The target is a DUF4105 domain-containing protein from Chitinophaga.

Target sequence: MRCLLFLLLPLSAFSQTPTVHVIVALCDNANQGIVKVPARIGNGQDPANNLYWGCGYGVKTFLKKQPEWQFLRLIQHPKPYIPERIIFKHRTTGVHLVADAYDGAYMKTALTDFLQYAGGHQKHRIENIPAGGEARLICFVGHNGLMDFSLAQFPRKTDTLKREVAIFACASRPYFYDAIRQTGATPLIWTTHLLSPEAYTLDAMLDSWLKKEPHAVTHEKVAQAYHQYQRCGLKGARRLFATGW

Starting nanobody sequence, numbered sequentially along the chain: EVQLVESGGGVVQPGGSLRLSCAASGFTLSKHIMSWVRQAPGKGPEWVSSILPRKGITLYADSVKGRFTISRDNSKNTLYLQMNSLRPEDTALYYCARDAPPFRPFLEYILSEHSSQGTLVTVSS

Predicted complex (target, then binder):
Amino acid sequence: MRCLLFLLLPLSAFSQTPTVHVIVALCDNANQGIVKVPARIGNGQDPANNLYWGCGYGVKTFLKKQPEWQFLRLIQHPKPYIPERIIFKHRTTGVHLVADAYDGAYMKTALTDFLQYAGGHQKHRIENIPAGGEARLICFVGHNGLMDFSLAQFPRKTDTLKREVAIFACASRPYFYDAIRQTGATPLIWTTHLLSPEAYTLDAMLDSWLKKEPHAVTHEKVAQAYHQYQRCGLKGARRLFATGW
Amino acid sequence: EVQLVESGGGVVQPGGSLRLSCAASGFTLSKHIMSWVRQAPGKGPEWVSSILPRKGITLYADSVKGRFTISRDNSKNTLYLQMNSLRPEDTALYYCARDAPPFRPFLEYILSEHSSQGTLVTVSS
């Protein structure tokens, strides 16, 4: 009997690091039912100038300025409908964040992929980083495309893993409620009213989630970030965001 | 050729009711965020209520919640605001707007581009 062989393998670190996967639907005046923005920032095929990506409060540009996020890679056209992908590593926790900028004309694809990931579908790896349905926090940023169209069906939960979602889009709670319930994911942050889904709210939510703070603390931090940047009143900001069902 | 024509305003005593109408042409009302905005004398525009595309989710300013009801009739391409339990502070010129978010600077831009006169609501004893 050789019990020494089984005591030598305590290292399973590669399976321990969760991933955040962020889907950003680029703002698109031509292809989305939105309040029109200036043309330079509302081109859904131009990530560099886009309101939700390359603009100053876009996901790419804003996160690159945050000291807690180490920039790792920028990938051009990992898919035809994904003009740009950016990868960060959180300096203190080692958590990876993958953010995908979807072409604004592909809003239906973006929402389908978001819901599939939330249900545990499309499990894959990007340079050995677990992604898609392997991620533990799946985020959507952009226009609420369910205002423009319906989806024929919602993905069901495919496994027993626990996942959280955050949906930074106008009135995302009432529009995504049935879809998220069917995926089995837990809503961490979603919205009850109109908002500007700019990256400072995503960043505030991520900071709280990485610290494993209670949902009530996450909600307050998101509301405070929104008020800080929008100057809209803290009571209104607190009502705008919801956590849980 | 987008047109919005408001009607239904008038003079009413406190506690009274009015129903405003907004006839829309040149677009499909149910595919847009539709809003009521009001402007009291000497004040900036104030967002009142919105109805969201397709699912018809309704949103209200705190000052009117529980007293006002936004609705639409898609067959008539018409937006409505039922105003109950009216107060003197509800006195304002009321406009409907397509795609107007509740941010004050944007509302001022939208109202400056508005071609109609709005409909006046006066609440006084």

All structures and binding effects described here are predicted, not measured.

## Variant 1: P53W, L59S, D99L

The P53W, L59S, D99L variant is expected to bind far less tightly than its parent, the starting design. In the parent, binder P53 rests on target M147 and hydrogen-bonds through its backbone to Y175. Binder L59 lies against target H193 and L194, and binder D99 against V35. The variant cannot be placed reliably on the target, so the damage cannot be traced to one mutation. The parent stays.

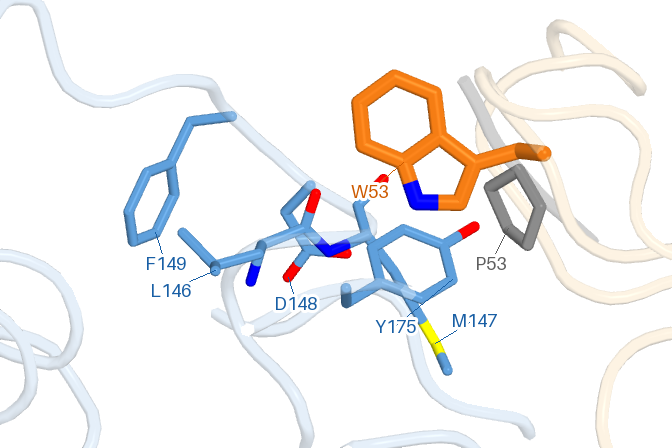
P53W beside target M147, F149 and Y175, with the old side chain gray, the new one orange and target residues blue. Throughout, dashed lines are the polar contacts of just the one model drawn; the text follows the consensus of the predictions, so the two can differ.

## Variant 2: K55L, P101I

In terms of predicted binding, K55L with P101I is an improvement over the parent. Binder position 55 gives up a hydrogen bond to the backbone of target P174 but stays against Y175, while I101 meets target V35 as the proline did. Branched nonpolar side chains may suit these aromatic and aliphatic surfaces better, though neither mutation is tested alone. This variant becomes the parent.

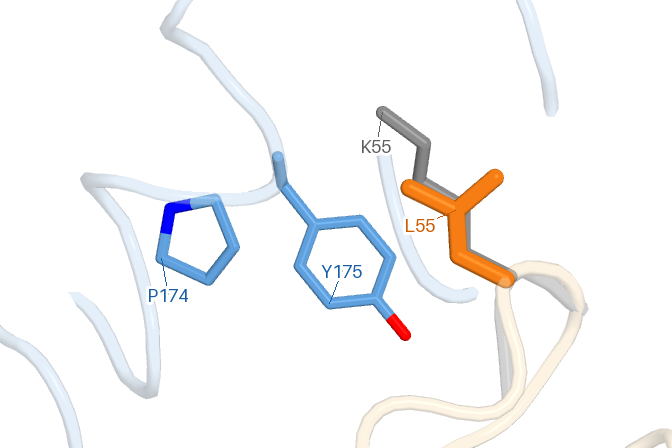
K55L beside target P174 and Y175.

## Variant 3: L52P, G56W, D99Y

Our model suggests that L52P, G56W and D99Y together severely hinder recognition of the target. Binder P52 still meets target M147 and Y175, but W56 finds no stable partner where glycine grazed Y175. The binder shifts, position 99 trades target V35 for L194, and I101 also leaves V35. New contacts from binder I33, R54 and R98 apparently do not compensate. None of the mutations is kept.

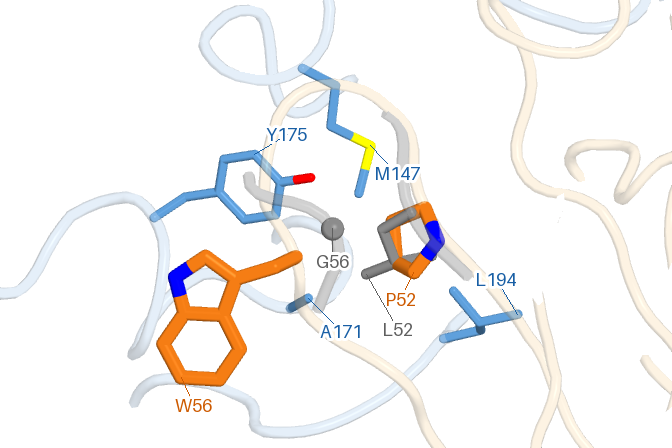
L52P and G56W with target M147, A171, Y175 and L194.

## Variant 4: P53M, L59I

Should the binder carry P53M and L59I, its predicted affinity falls steeply. The parent uses P53 against target M147 and Y175, and L59 against H193 and L194, whereas the variant has no dependable binding arrangement. Variant 1 changes the same two positions with the same result, which suggests that at least one needs its original shape. The parent is retained.

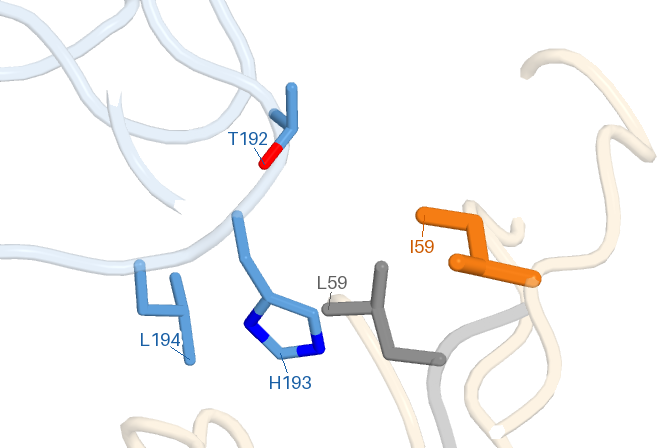
L59I beside target T192, H193 and L194.

## Variant 5: I33P

The I33P variant is predicted to bind less tightly than the parent. Binder I33 only brushes target L194, and proline makes no lasting contact. So small a loss may not be the whole explanation: proline also removes a backbone NH and could strain the nanobody locally. I33 stays.

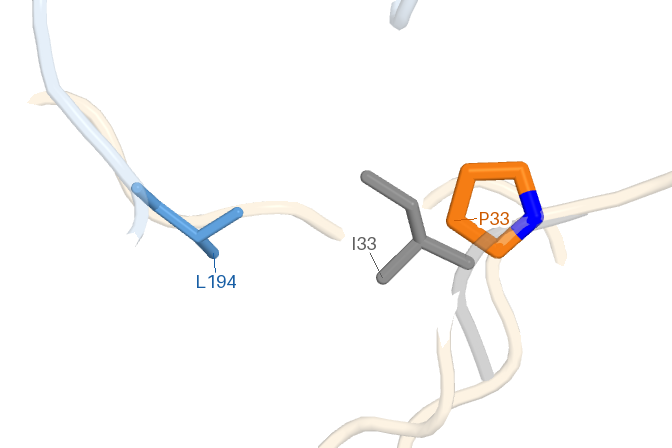
I33P near target L194.

## Variant 6: I33A, L55K

For modelled binding, I33A with L55K is a step backward. Alanine loses the light touch on target L194, while lysine stays on target Y175 and restores the hydrogen bond to the P174 backbone. The result fits a preference for leucine at 55, but position 33 is sensitive too and could account for it. Both mutations are dropped.

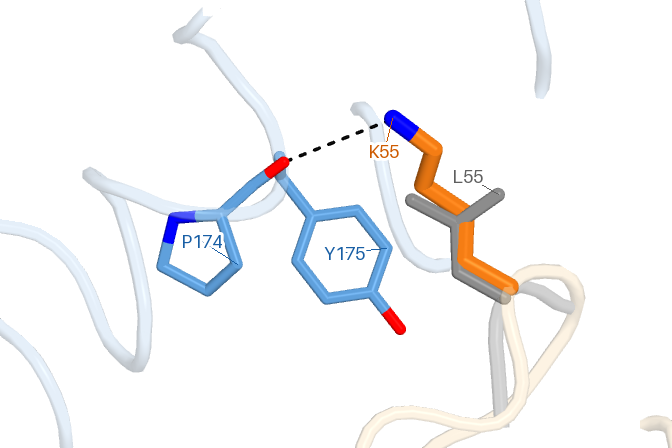
L55K beside target P174 and Y175.

## Variant 7: L52V

Our model suggests that L52V greatly hinders recognition. Valine touches target M147 and Y175 just as leucine does, and the binder even adds contacts, from I33 to target M147 and from D99 to target I34. The contacts do not explain the loss, although a shorter, beta-branched side chain may fill the space less well. L52 stays.

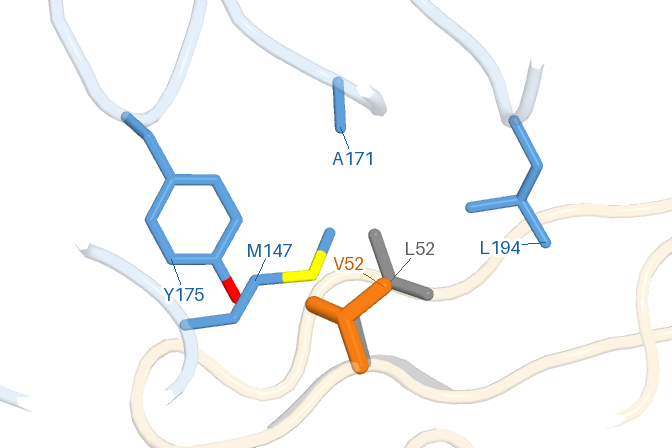
L52V among target M147, A171, Y175 and L194.

## Variant 8: R54A, L55V, A100N

With R54A, L55V and A100N, the binder's computed affinity drops sharply. In the parent, R54 hydrogen-bonds to the backbone of target L146 and F149 and lies along M147, F149 and S150. Binder L55 covers target Y175, and A100 skims L194. The variant yields no trustworthy pose. Losing the arginine is a plausible cause, but it is not isolated here. The parent stands.

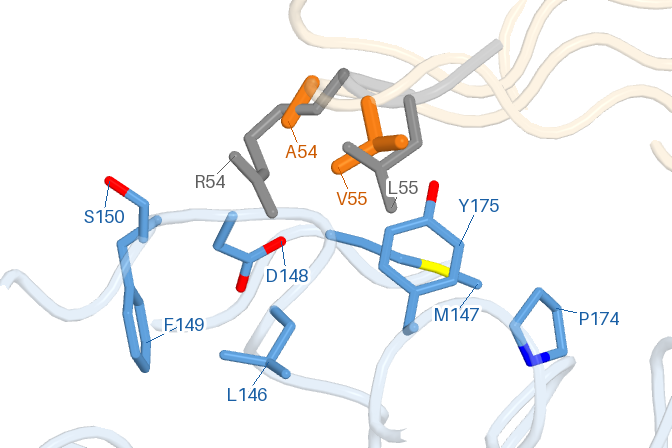
R54A and L55V with target L146 to S150, P174 and Y175.

## Variant 9: R54T

The R54T variant is expected to bind much less tightly than the parent. Threonine touches target M147 and hydrogen-bonds to its backbone, but the bonds to L146 and F149 and the packing against F149 and S150 disappear. This stretch of the target seems to need arginine's reach and its several hydrogen-bond donors. R54 is kept.

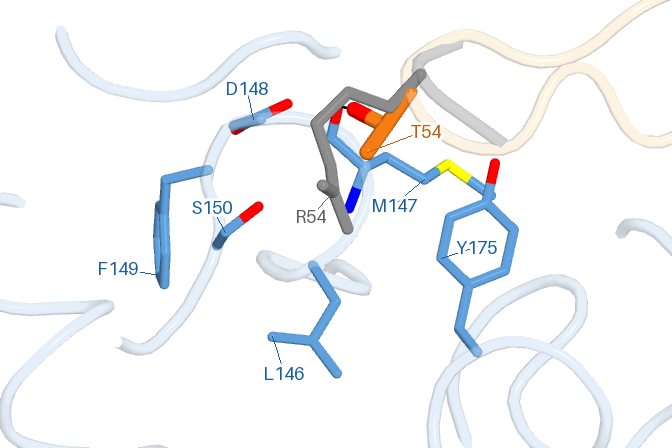
R54T beside target L146 to S150 and Y175.

## Variant 10: L55K, T58K, I101F

In predicted binding, the combination of L55K, T58K and I101F is a step down from the parent. Binder K55 regains its bond to the target P174 backbone, and position 58 has no stable contact before or after. F101 keeps target V35 and adds C170 and L194. The added contacts do not explain the decline, though lysine at 55 again accompanies a poorer result. The parent is unchanged.

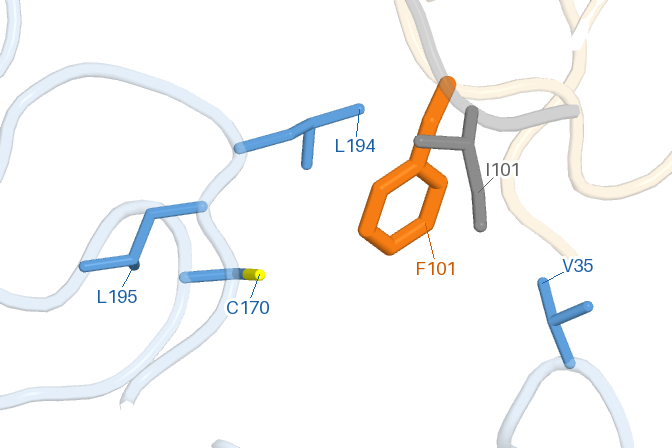
I101F among target V35, C170, L194 and L195.

## Variant 11: F103L

Our model suggests that F103L enhances recognition of the target. Phenylalanine presses on target C232, which leucine only grazes. The binder resettles, bringing R104 and P105 onto target C232 and F106 onto H193, while L52 leaves target M147 and L59 leaves L194. The smaller side chain may help by letting its loop neighbours approach. This variant becomes the parent.

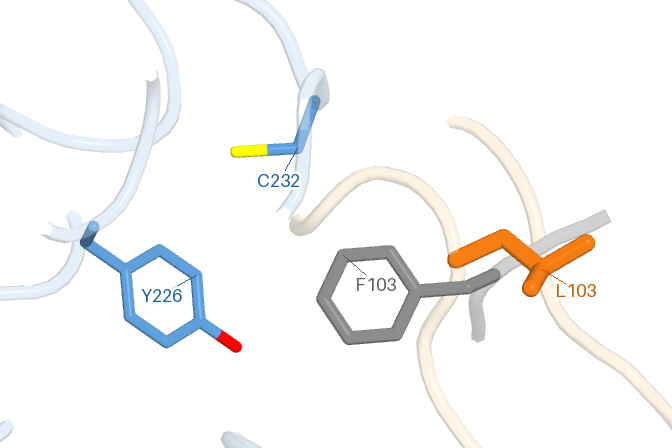
F103L near target Y226 and C232.

## Variant 12: I101F, L103F

Should the binder carry I101F and L103F, its affinity is predicted to fall. F101 adds target L194 to its V35 contact, and F103 only skims target S196. The pose moves: binder L52 and L59 gain packing, but R104 and P105 leave target C232 and F106 leaves R239. Undoing F103L may be enough to explain the result, so the effect of I101F remains uncertain. Neither is carried forward.

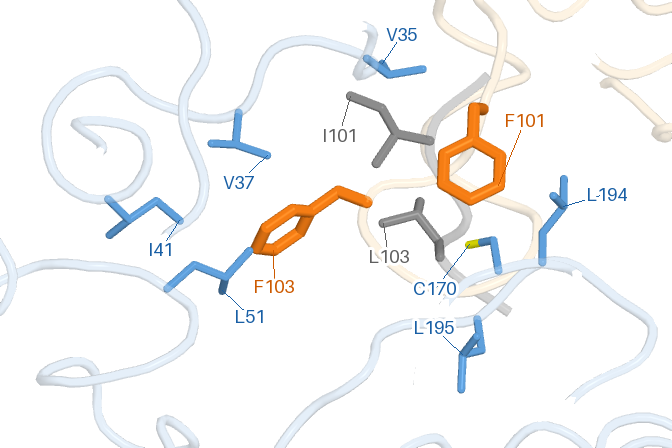
L103F and I101F with target V35, V37, C170 and L194, the old binder laid onto the new pose.

## Variant 13: R54F, F106W

The R54F, F106W variant is predicted to bind far more weakly than the parent. F54 rests on target M147 and D148, but its ring cannot supply arginine's hydrogen bonds. Binder F106 contacts target H193, G236, R239 and L240, whereas tryptophan holds no steady contact. The pose shifts, and binder R104 and P105 lose target C232. Either mutation could be costly, and both are dropped.

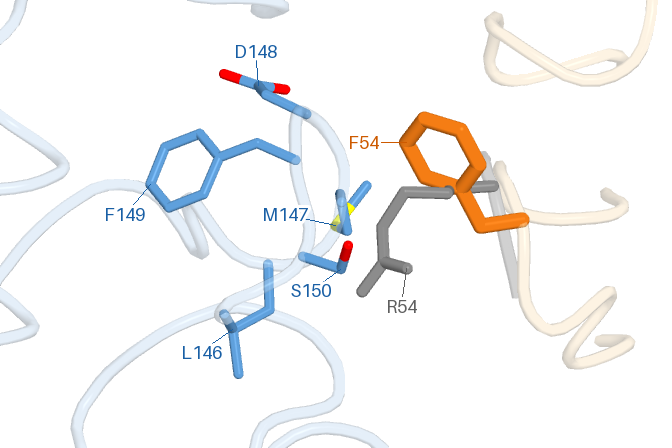
R54F beside target L146 to S150.

## Variant 14: R54P

In terms of computed binding, R54P is a large step backward. Proline keeps only the contact with target M147 and loses the hydrogen bonds to L146 and F149. The binder moves, gaining packing through I33, L52 and L59 but pulling R104 and P105 off target C232 and F106 off H193. As with threonine, the missing reach and hydrogen bonds are a likely cause. The parent stays.

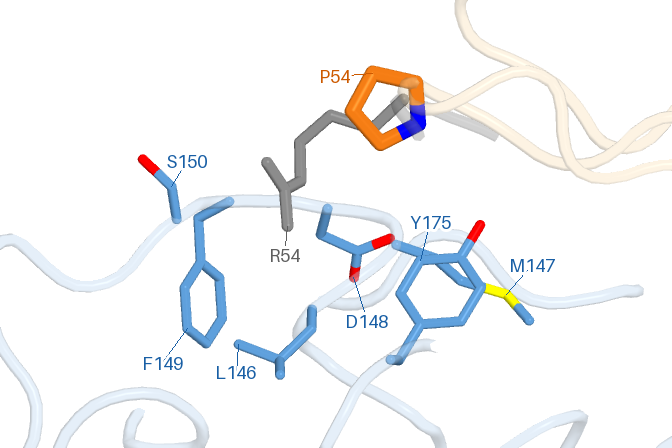
R54P beside target L146 to S150 and Y175.

## Variant 15: L55M

Our model suggests that L55M leaves recognition about the same. Methionine lies against target Y175 as leucine does, so the ring appears to accept either of these similarly sized nonpolar side chains. The parent keeps L55.

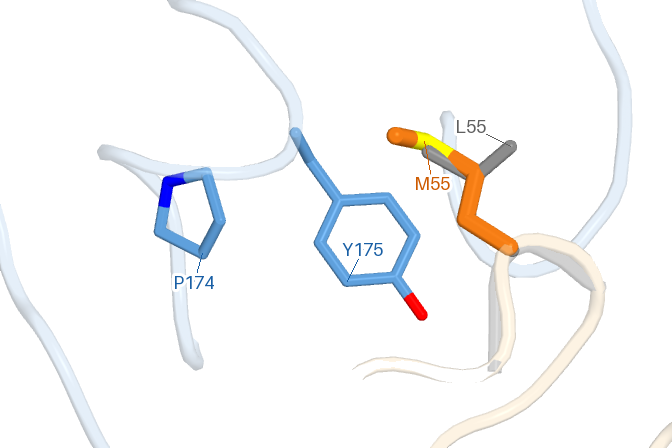
L55M beside target P174 and Y175.

## Variant 16: H32R, P105R, Y109W

If the binder carries H32R, P105R and Y109W, its predicted affinity rises. R32 reaches target G33, where histidine has no stable partner. Position 105 exchanges packing on target C232 for a salt bridge with E198. Position 109 gives up its hydrogen bond and packing with target H193 to lie on V37 and P38.

The pose shifts too. Binder I33 and L52 gain target M147, and L52 gains L194, while R54 loses its bond to F149, R104 leaves C232 and F106 leaves H193. Charge pairing and new nonpolar packing plausibly outweigh the losses, but no single mutation can take the credit. This variant becomes the parent.

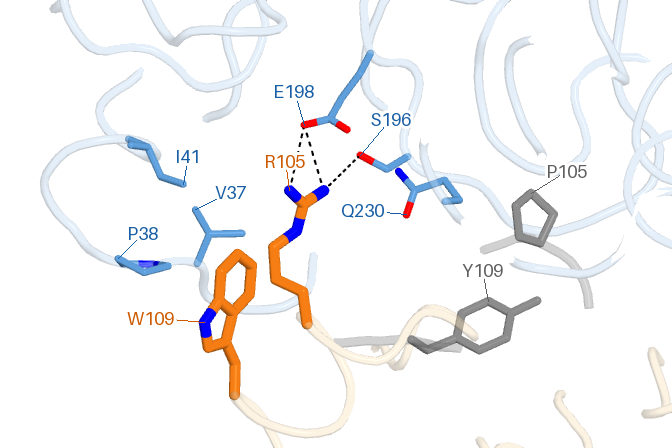
P105R and Y109W with target V37, P38, S196 and E198, the old binder laid onto the new pose.

## Variant 17: R54Y, L55D

The R54Y, L55D variant is expected to bind far less tightly than the parent. Tyrosine lies on target Y175, abandoning arginine's bond to L146 and its packing on F149 and S150. Aspartate loses leucine's hold on target P174 and Y175, probably because a short, charged side chain suits those rings poorly. Binder L52 also loses target Y175 and L194. The parent is retained.

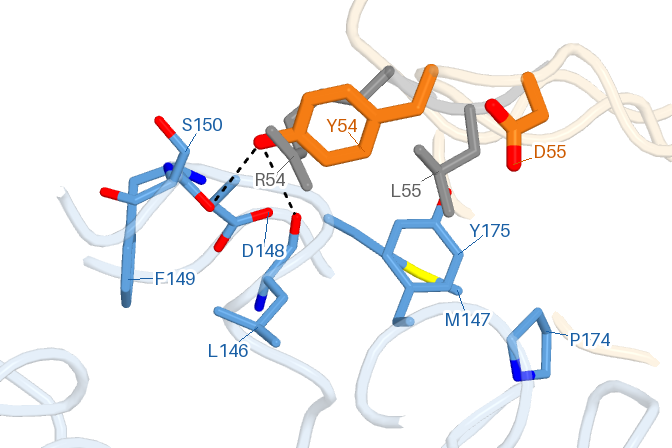
R54Y and L55D with target L146 to S150, P174 and Y175.

## The final design

Variant 16 is the best overall, and is predicted to bind far better than the starting design. It carries H32R, K55L, P101I, F103L, P105R and Y109W.

Final sequence: EVQLVESGGGVVQPGGSLRLSCAASGFTLSKRIMSWVRQAPGKGPEWVSSILPRLGITLYADSVKGRFTISRDNSKNTLYLQMNSLRPEDTALYYCARDAIPLRRFLEWILSEHSSQGTLVTVSS

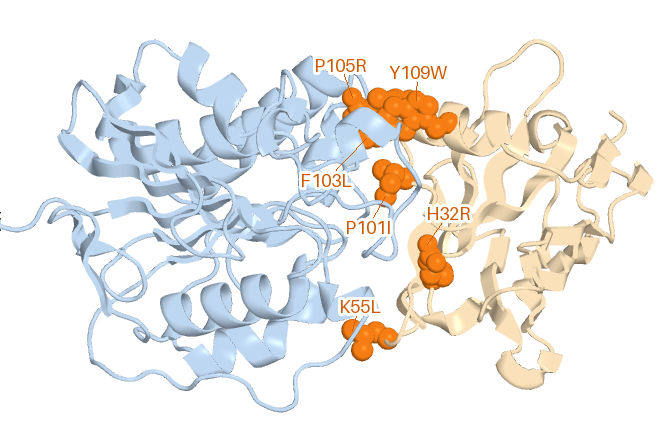
The final complex, with the target pale blue, the binder pale orange and side chains that differ from the start as orange spheres.

## What this target wants

The predictions favor close nonpolar packing on target M147, Y175, H193 and L194, supplied by binder I33, W47, L52, P53, L59 and P102. Beside this patch they strongly favor arginine at 54, which reaches the target backbone at L146 and lies along F149 and S150. At 55, leucine or methionine suits target Y175. Lysine fares worse despite its hydrogen bond, though it is only compared alongside other mutations.

In the binder's long loop, leucine is favored over phenylalanine at 103. The best design covers the target's V35, V37 and P38 surface with large nonpolar side chains at 106, 109 and 110, and sets I101 against target L195. It also pairs binder R105 with target E198 and binder D62 with target R239. The separate value of these contacts is untested.

The predictions argue most directly against replacing R54, shortening L52 to valine or putting proline at 33. Changing P53 and L59 together also looks hazardous. Extra contacts alone are a poor guide, since several variants add them and still lose predicted affinity.